Side-chain swaps in an antibody Fv against a DUF2283 protein

The target was a DUF2283 domain-containing protein from Chloroflexota: MAFDAGQGHREEFGRERLQVKIYWQEIRRGQRLVMDADDHEEEIGGVRLNKGVYDAFAKTFGYDPGRAVKGIATLEQAKEFVESLRPWELFEGTQDLTVEEEVRSEPT

The starting Fv, numbered sequentially along each chain, was: VH: EVQLVQSGAEVKKPGSSVKVSCKASGGSFDELAISWVRQAPGQGLEWMGVIIHLFDITNYAQKFQGRVTITADESTSTAYMELSSLRSEDTAVYYCARTDLAEGKSGFLYWGQGTLVTVSS VL: NFMLTQPHSVSESPGKTVTISCTRSSGDIGRSYVQWYQQRPGSAPTTVIYENNKRASGVPDRFSGSIDSSSNSASLTISGLKTEDEADYYCQSYDVRKKTYVFGGGTKLTVL

In silico complex, binder last:
């Protein structure tokens, strides 16, 4: 990956760039895809282990309510499905961003 | 074909609660987003909340936060809306409506028949 | 939330064309899809248009939807108007920031 994954660059009045990050985060039965913009977290997709397979969900254009697929064989394939929908692109200033390679630990 | 069938009309006293059911048939219940929308007599449509059962996601309109609970029972393909601390202004027809997540289509493509809830003292 | 403003009522003769507007008060209307629902008296709403301009199953092609960015509005157009089209019509969109659905106030269409 040639880019700084999950780090956003934004033009802002006052010469400081606010950071936009896109990352997977561990949760009890899977992972959620989080976009954190200006200290505002948004869950924009996720994957869940269910009876030995993975179900996936991602927000889509219109944010209403999204798209889901059941029964994906592997975690990696489920995450690829979610990322293929590029749910972060529903928000301004995110078109060139990539998802961080490191999965973050479950929130406290 | 997809159908949403709701429970029958109810008469309630102020301060009580109501729980309306919405049974989905046709298609896969796991692939649904179920919303609840109400309509007071002579008034427009008002969205209350949504459940995406597959991911245990619920979102509620600010107006109903703390009074509404939306749940689902996959085994019976049924969604429920419970509204507590009822007031006279909660008198309305309550609709469930669904979106198909598998196809990624927006909008409430199918609607239940509605359930009249009357709150009177 | 933003508001969606519709005319309270519109009327037109059979065979003519009517357009019902739906104006968004803040934020770009093109940032979320707009749906249109028809409701006859005593009945549940039914979907006429979804995703701005797509007709729901069984809806005649004389119904169409459009978006106008310059006026920040959506429109439902019904050509070849029939008496059976007499109903209330609601537009609906999604407020991404509030994570809520928003309905317009509704428009009563009378076919005279």
């Amino acid at each position: 990956m040639a880019f700084d994954a999950g780090q956003g660059h934004r033009e802002e009045f006052g010469r400081e760039r606010l950071q936009v990050k896109i990352y997977w985060q561990e949760i009890r039965r899977g992972q959620r895809l989080v976009m954190d913009a200006d200290d505002h977290e948004e869950e924009i997709g996720g994957v869940r282990l269910n009876k030995g397979v993975y179900d996936a969900f991602a927000k889509t254009f219109g944010y209403d309510p999204g798209r889901a697929v059941k029964g994906i064989a592997t975690l990696e394939q489920a995450k690829e499905f979610v990322e293929s929908l590029r749910p972060w692109e529903l928000f301004e200033g995110t078109q060139d961003l990539t998802v961080e390679e490191e999965v973050r630990s479950e929130p406290t | 074909e997809v159908q949403l069938v709701q429970s029958g009309a109810e008469v309630k006293k102020p301060g009580s609660s109501v729980k309306v059911s919405c049974k989905a048939s046709g298609g896969s219940f796991d692939e649904l987003a179920i919303s609840w929308v109400r309509q007071a007599p002579g008034q427009g449509l008002e969205w209350m909340g949504v459940i995406i059962h597959l991911f245990d996601i619920t979102n509620y309109a600010q107006k109903f936060q703390g009074r509404v609970t939306i749940t689902a029972d996959e085994s019976t393909s049924t969604a429920y809306m419970e509204l507590s601390s009822l007031r006279s202004e909660d008198t309305a027809v309550y609709y469930c409506a669904r979106t198909d997540l598998a196809e990624g289509k927006s909008g409430f493509l199918y609607w239940g028949q509605g359930t009249l809830v009357t709150v009177s003292s | 939330n933003f508001m969606l403003t519709q005319p309270h009522s519109v009327s037109e003769s059979p065979g003519k064309t009517v357009t019902i507007s739906c104006t968004r008060s803040s934020g770009d209307i093109g940032r979320s899809y707009v749906q249109w629902y028809q409701q006859r008296p005593g009945s549940a709403p039914t979907t006429v248009i979804y995703e701005n301009n797509k007709r729901a199953s069984g809806v005649p092609d004389r119904f169409s939807g459009s978006i106008d960015s310059s006026s920040n509005s959506a429109s439902l157009t019904i050509s070849g108007l029939k008496t059976e089209d007499e109903a209330d019509y609601y537009c609906q969109s999604y407020d991404v920031r509030k994570k809520t659905y928003v309905f317009g106030g509704g428009t009563k269409l009378t076919v005279l």

All structures and binding changes described here were computed predictions, not measurements.

1. Heavy-chain I52M/F55T was predicted to bind far worse than the starting design. Heavy-chain I52 had rested on target F57 and P65, while heavy-chain F55 covered target G46 to R48 and D55 to F57. The candidate could not be placed reliably, so the loss of that aromatic cover was only a plausible cause.

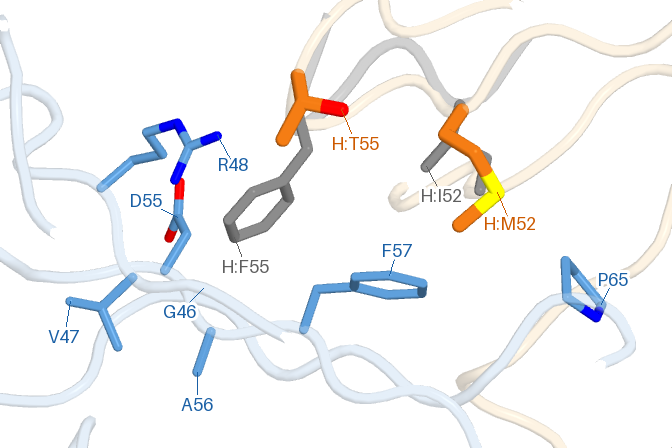
Heavy-chain I52M/F55T is laid onto the earlier pose near target R48, F57 and P65, with old side chains gray, new ones orange and target residues blue. The close-ups each come from a single predicted structure, whose polar contacts are dashed; the description keeps to bonds found in a majority of the models.

2. Predicted binding worsened with heavy-chain D56G/I57E/L101D. Glycine gave up a salt bridge to target R29, and glutamate exchanged packing on target F57 for a place near the like-charged target E43. Aspartate lost the leucine's packing on target P65 and its backbone hydrogen bond to target A68.

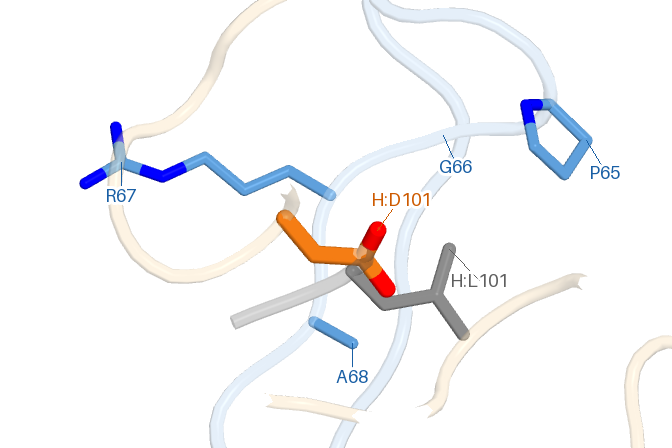
Heavy-chain L101D is shown beside target P65 through A68.

3. Heavy-chain F55D with light-chain Y94S was expected to bind far worse. The swaps removed rings that had lain against the target's strands and its D64, respectively. No trustworthy pose emerged to show what the small polar replacements did.

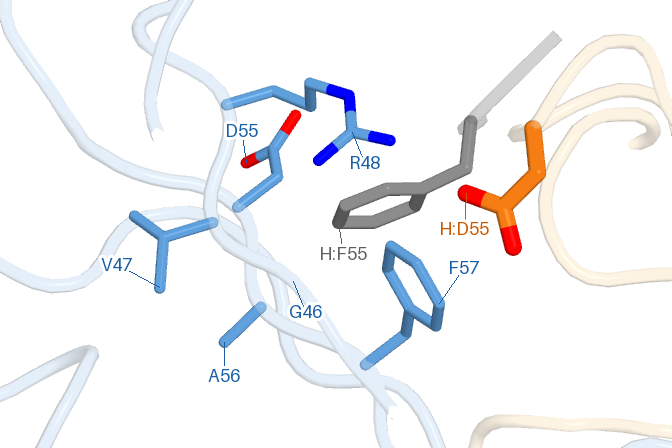
Heavy-chain F55D appears with target R48, D55 and F57.

4. Light-chain R31N/V96Y was predicted to bind far better and became the running best. Where valine had only grazed target F91, tyrosine packed against target F61 and L90, hydrogen-bonded to the backbone of target T60, G62 and Y63, and reached target K59 through its own backbone. Light-chain position 31 remained peripheral. The likelier contributor was therefore the tyrosine, whose ring and hydroxyl suit a loop offering both nonpolar side chains and exposed peptide groups.

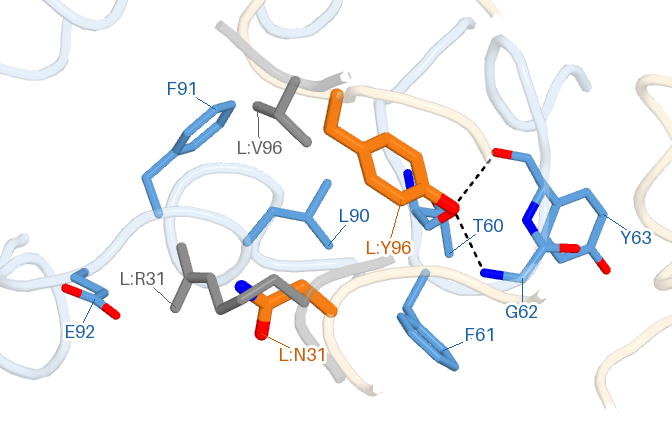
Light-chain R31N/V96Y is shown with target T60 through Y63 and L90 through E92.

5. Against this new running best, heavy-chain E31L with light-chain R97S was predicted to bind far worse. Leucine gained packing on target A68 and K70, but serine scarcely reached target F91, where arginine had rested. Hydrogen bonds from heavy-chain T99 to target D64 and from light-chain Y96 to target Y63 also disappeared, suggesting a disturbed fit along that loop.

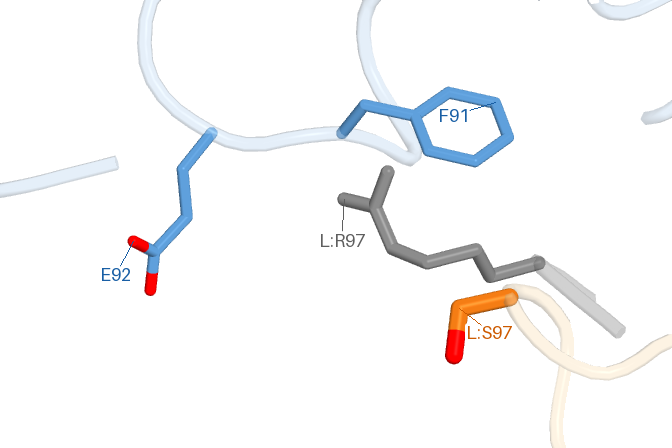
Light-chain R97S appears beside target F91 and E92.

6. Combining heavy-chain L101V with light-chain Y94Q/K99Q gave worse predicted binding. Valine preserved the leucine's contacts with target P65 and A68, which pointed toward the other swaps. Light-chain Q94 lost the ring's packing on target D64 and P65, while light-chain Q99 traded a salt bridge with target E42 for contacts with target P65.

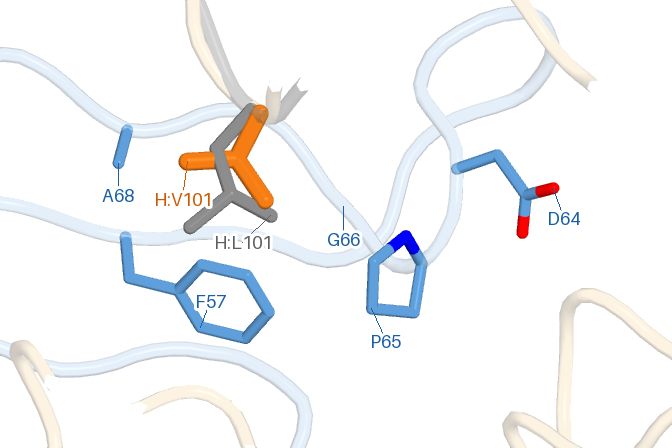
Heavy-chain L101V is drawn with target F57, P65 and A68.

7. Light-chain G30T/R97S left predicted binding essentially unchanged and was not kept. Threonine, like glycine, merely brushed target F61, and this time serine maintained the packing on target F91. The arginine thus seemed dispensable.

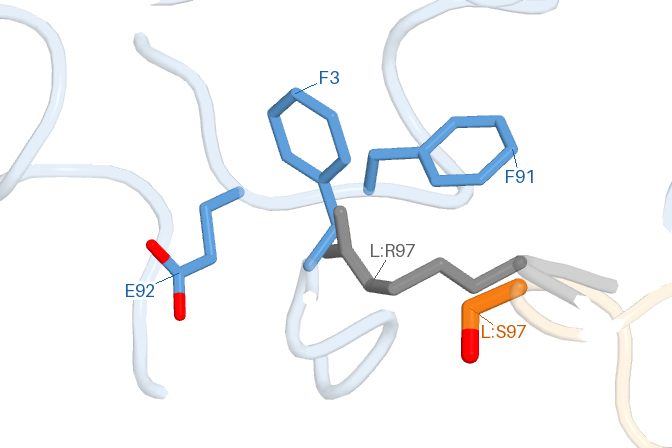
Light-chain R97S is shown near target F3, F91 and E92.

8. The candidate bearing light-chain Y94W/Y96L/R97Y was predicted to bind worse. Tryptophan still lay on target D64 and P65, and the new tyrosine bonded to the backbone of target E92. Leucine, however, offered only packing on target L90 and F91, probably a poor substitute for the hydrogen bonds of light-chain Y96.

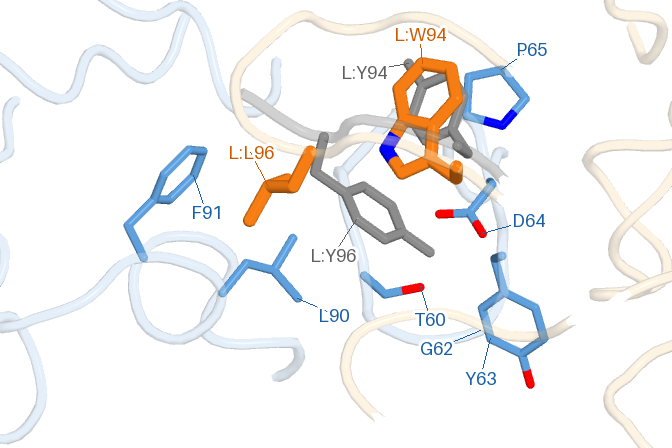
Light-chain Y94W/Y96L appears with target D64, P65, L90 and F91.

9. Heavy-chain I52M with light-chain N31R/A56P was predicted to bind better, and all three swaps were carried forward. Methionine kept the packing on target F57 and P65, the restored arginine hydrogen-bonded to the backbone of target L90, and proline made no lasting contact. Heavy-chain D56 also regained its salt bridge to target R29. No swap was isolated, but the tolerance of methionine cast suspicion on heavy-chain F55T in candidate 1.

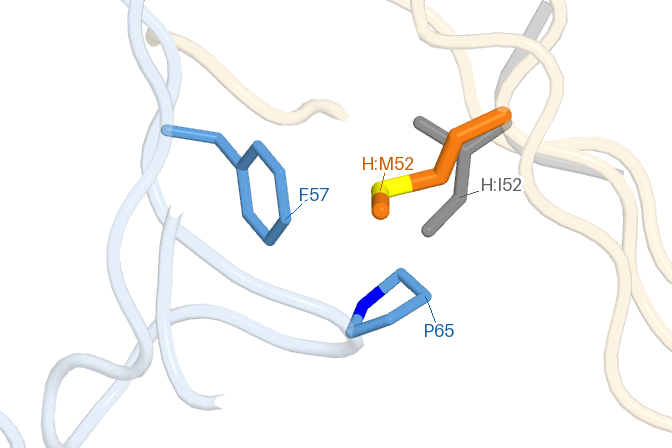
Heavy-chain I52M is shown beside target F57 and P65.

10. Better predicted binding made heavy-chain S28D/E31L with light-chain N52D/R97S the running best. Heavy-chain D28 formed a new salt bridge to target K70, and heavy-chain L31 packed on target A68 and K70, a pairing suited to lysine's charged tip and hydrocarbon stem. Light-chain D52 made no steady contact, and light-chain S97 stayed on target F91. Two of these swaps had fared badly together in candidate 5, so their effect apparently depended on context.

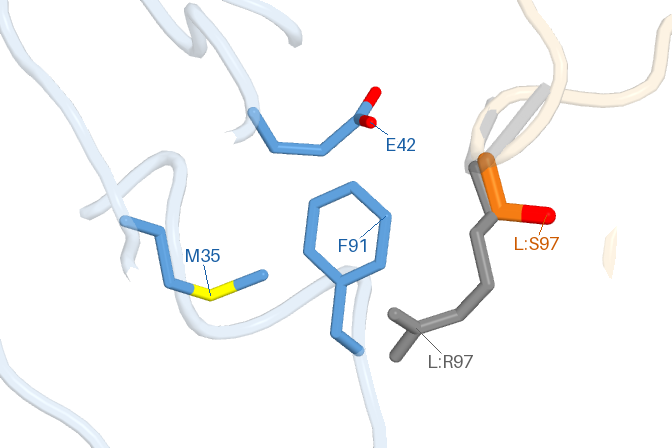
Light-chain R97S is drawn with target M35, E42 and F91.

11. Light-chain R31K/Y96V was expected to bind far worse than the running best. Lysine replaced the bond to target L90 with a salt bridge to target E92. Valine touched target Y63 and F91 but made none of the tyrosine's hydrogen bonds, again suggesting that packing alone was insufficient here.

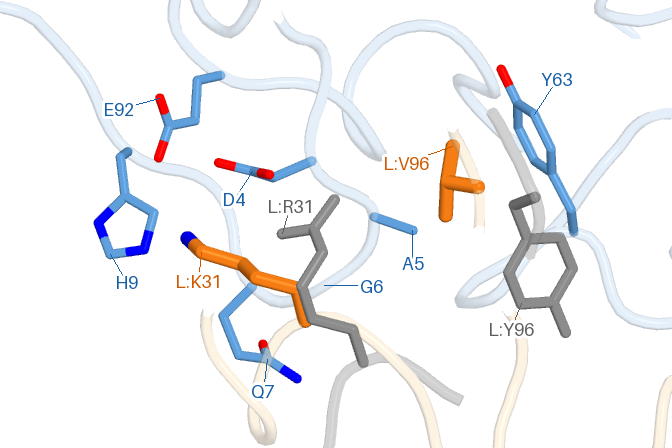
Light-chain R31K/Y96V appears with target residues including Y63 and E92.

12. With heavy-chain T99Y/G104Y, modelled binding was far worse. Heavy-chain Y99 kept the bond to the backbone of target D64 and added packing, while heavy-chain Y104 engaged target Y63 and R67. These gains did not explain the result, although a lost bond from heavy-chain G107 to target D64 hinted at crowding.

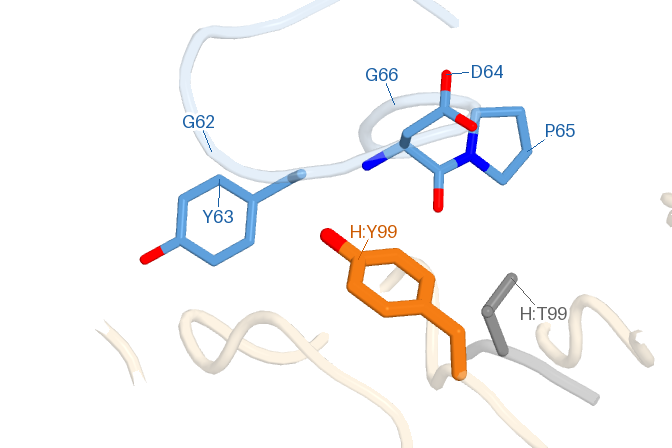
Heavy-chain T99Y is shown against target G62 through G66.

13. Heavy-chain T99D with light-chain Y94R/S97T was predicted to bind far worse. Arginine gained a salt bridge to target D64 but lost the ring's contact with target P65, and threonine barely reached target F91. Aspartate forfeited the bond to the backbone of target D64 and may have been repelled by that acidic residue.

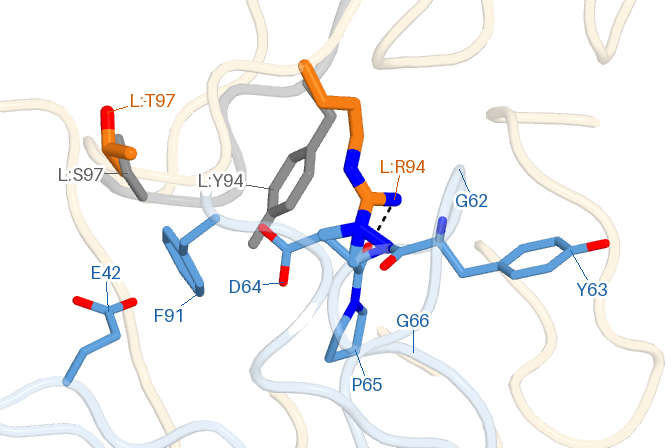
Light-chain Y94R/S97T is drawn with target E42, D64, P65 and F91.

14. Heavy-chain D28S/L54W/I57L made predicted binding far worse. Serine reduced the salt bridge with target K70 to a hydrogen bond and packing. Tryptophan lay on target R48 instead of D55 and K70, and the new leucine lost touch with target F57. The hold on the target's strands appeared to loosen at several points.

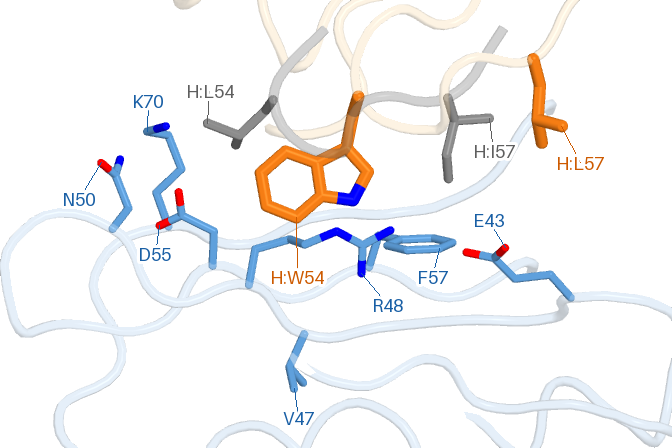
Heavy-chain L54W/I57L appears with target R48, D55, F57 and K70.

15. For heavy-chain I57L with light-chain S32T/Y33K, the prediction was far worse binding. Leucine retained target F57 this time, and threonine lost only a glancing contact with target F61. Lysine still met target F61 but no longer covered G62, where a flat ring may fit better. Heavy-chain T99 also lost its bond to target D64.

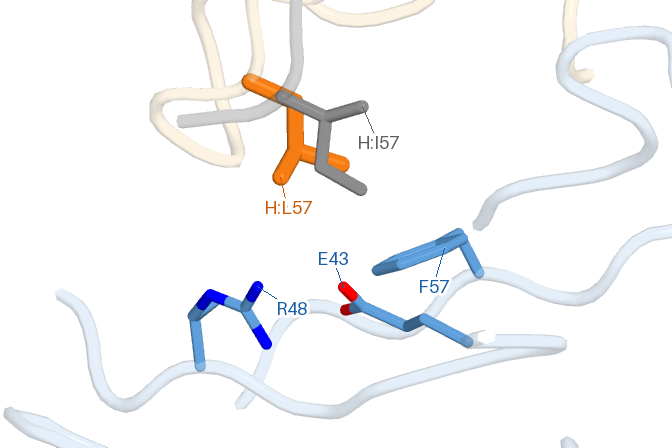
Heavy-chain I57L is shown near target E43, R48 and F57.

16. Heavy-chain T58I/T99S/K105P with light-chain D28N was predicted to bind about as well as the running best and was not kept. Three swaps lay at or beyond the interface edge. Serine lost the hydrogen bond to the backbone of target D64, suggesting that this loss alone did not account for earlier setbacks.

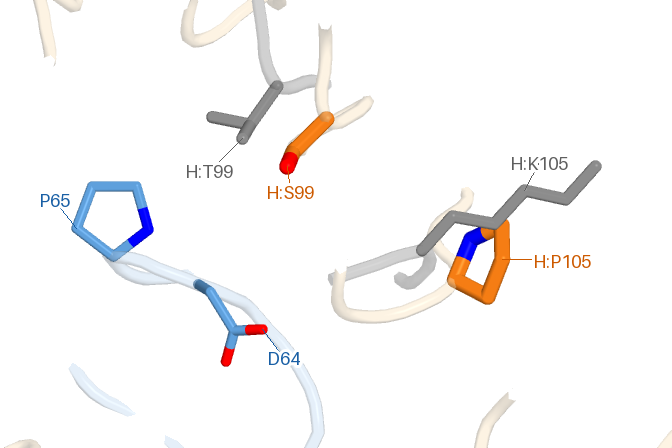
Heavy-chain T99S/K105P is drawn beside target D64 and P65.

17. Light-chain R31Y/Y94T/Y96A/K99I was predicted to bind far worse. The new tyrosine rested on target E92 without the arginine's bond to target L90, threonine lost target P65, and isoleucine could not pair with target E42. Alanine left the target's K59 to Y63 loop almost untouched, plausibly the greatest cost.

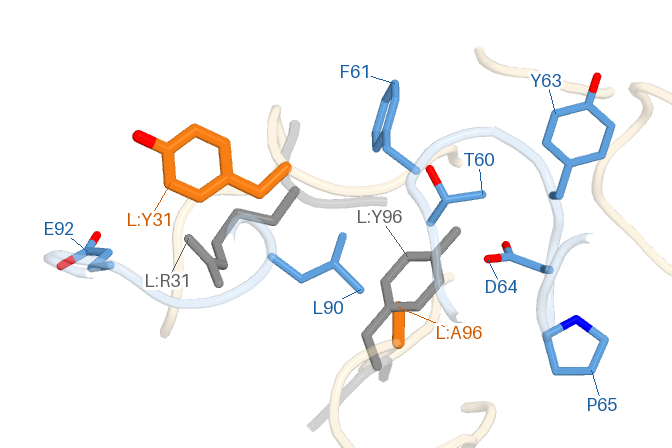
Light-chain R31Y/Y96A appears with target T60, F61, Y63, L90 and E92.

Candidate 10 was the best overall, with a confidently modelled interface and far better predicted binding than the start. It carried heavy-chain S28D/E31L/I52M and light-chain N52D/A56P/V96Y/R97S.

Its sequence was: VH: EVQLVQSGAEVKKPGSSVKVSCKASGGDFDLLAISWVRQAPGQGLEWMGVIMHLFDITNYAQKFQGRVTITADESTSTAYMELSSLRSEDTAVYYCARTDLAEGKSGFLYWGQGTLVTVSS VL: NFMLTQPHSVSESPGKTVTISCTRSSGDIGRSYVQWYQQRPGSAPTTVIYEDNKRPSGVPDRFSGSIDSSSNSASLTISGLKTEDEADYYCQSYDYSKKTYVFGGGTKLTVL

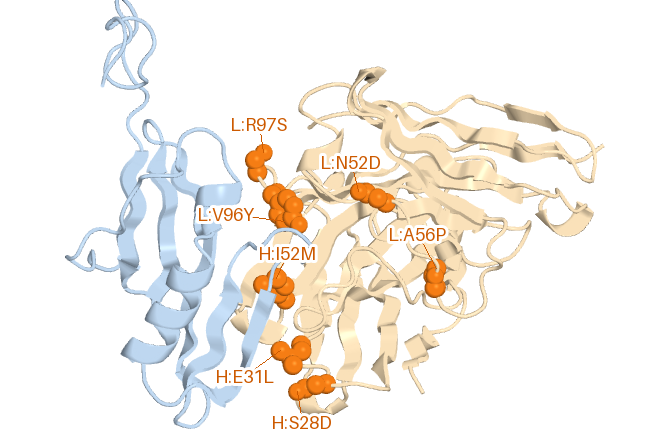
The whole final complex shows the target in pale blue, the binder in pale orange and the side chains changed from the start as orange spheres.

The predictions favored a binder that gripped the target's K59 to P65 loop with both rings and hydrogen bonds. Tyrosine at light-chain 96 was the clearest preference: every candidate that replaced it fared worse, though always alongside other swaps. Light-chain Y33, Y94 and Y101 lined the same loop, heavy-chain S106 and G107 bonded to target D64, and light-chain R31 and K99 supplied polar contacts to target L90 and E42.

On the target's strands, the predictions favored an aromatic heavy-chain F55 among the nonpolar heavy-chain M52, L54 and I57, a nonpolar heavy-chain residue 101 against target A68, and acidic heavy-chain D28 and D30 beside target K70. They disfavored candidates with small polar residues at heavy-chain 55, acids at heavy-chain 57, 99 or 101, bulky rings at heavy-chain 54, 99 or 104, or replacements for the light-chain tyrosines at 33, 94 and 96.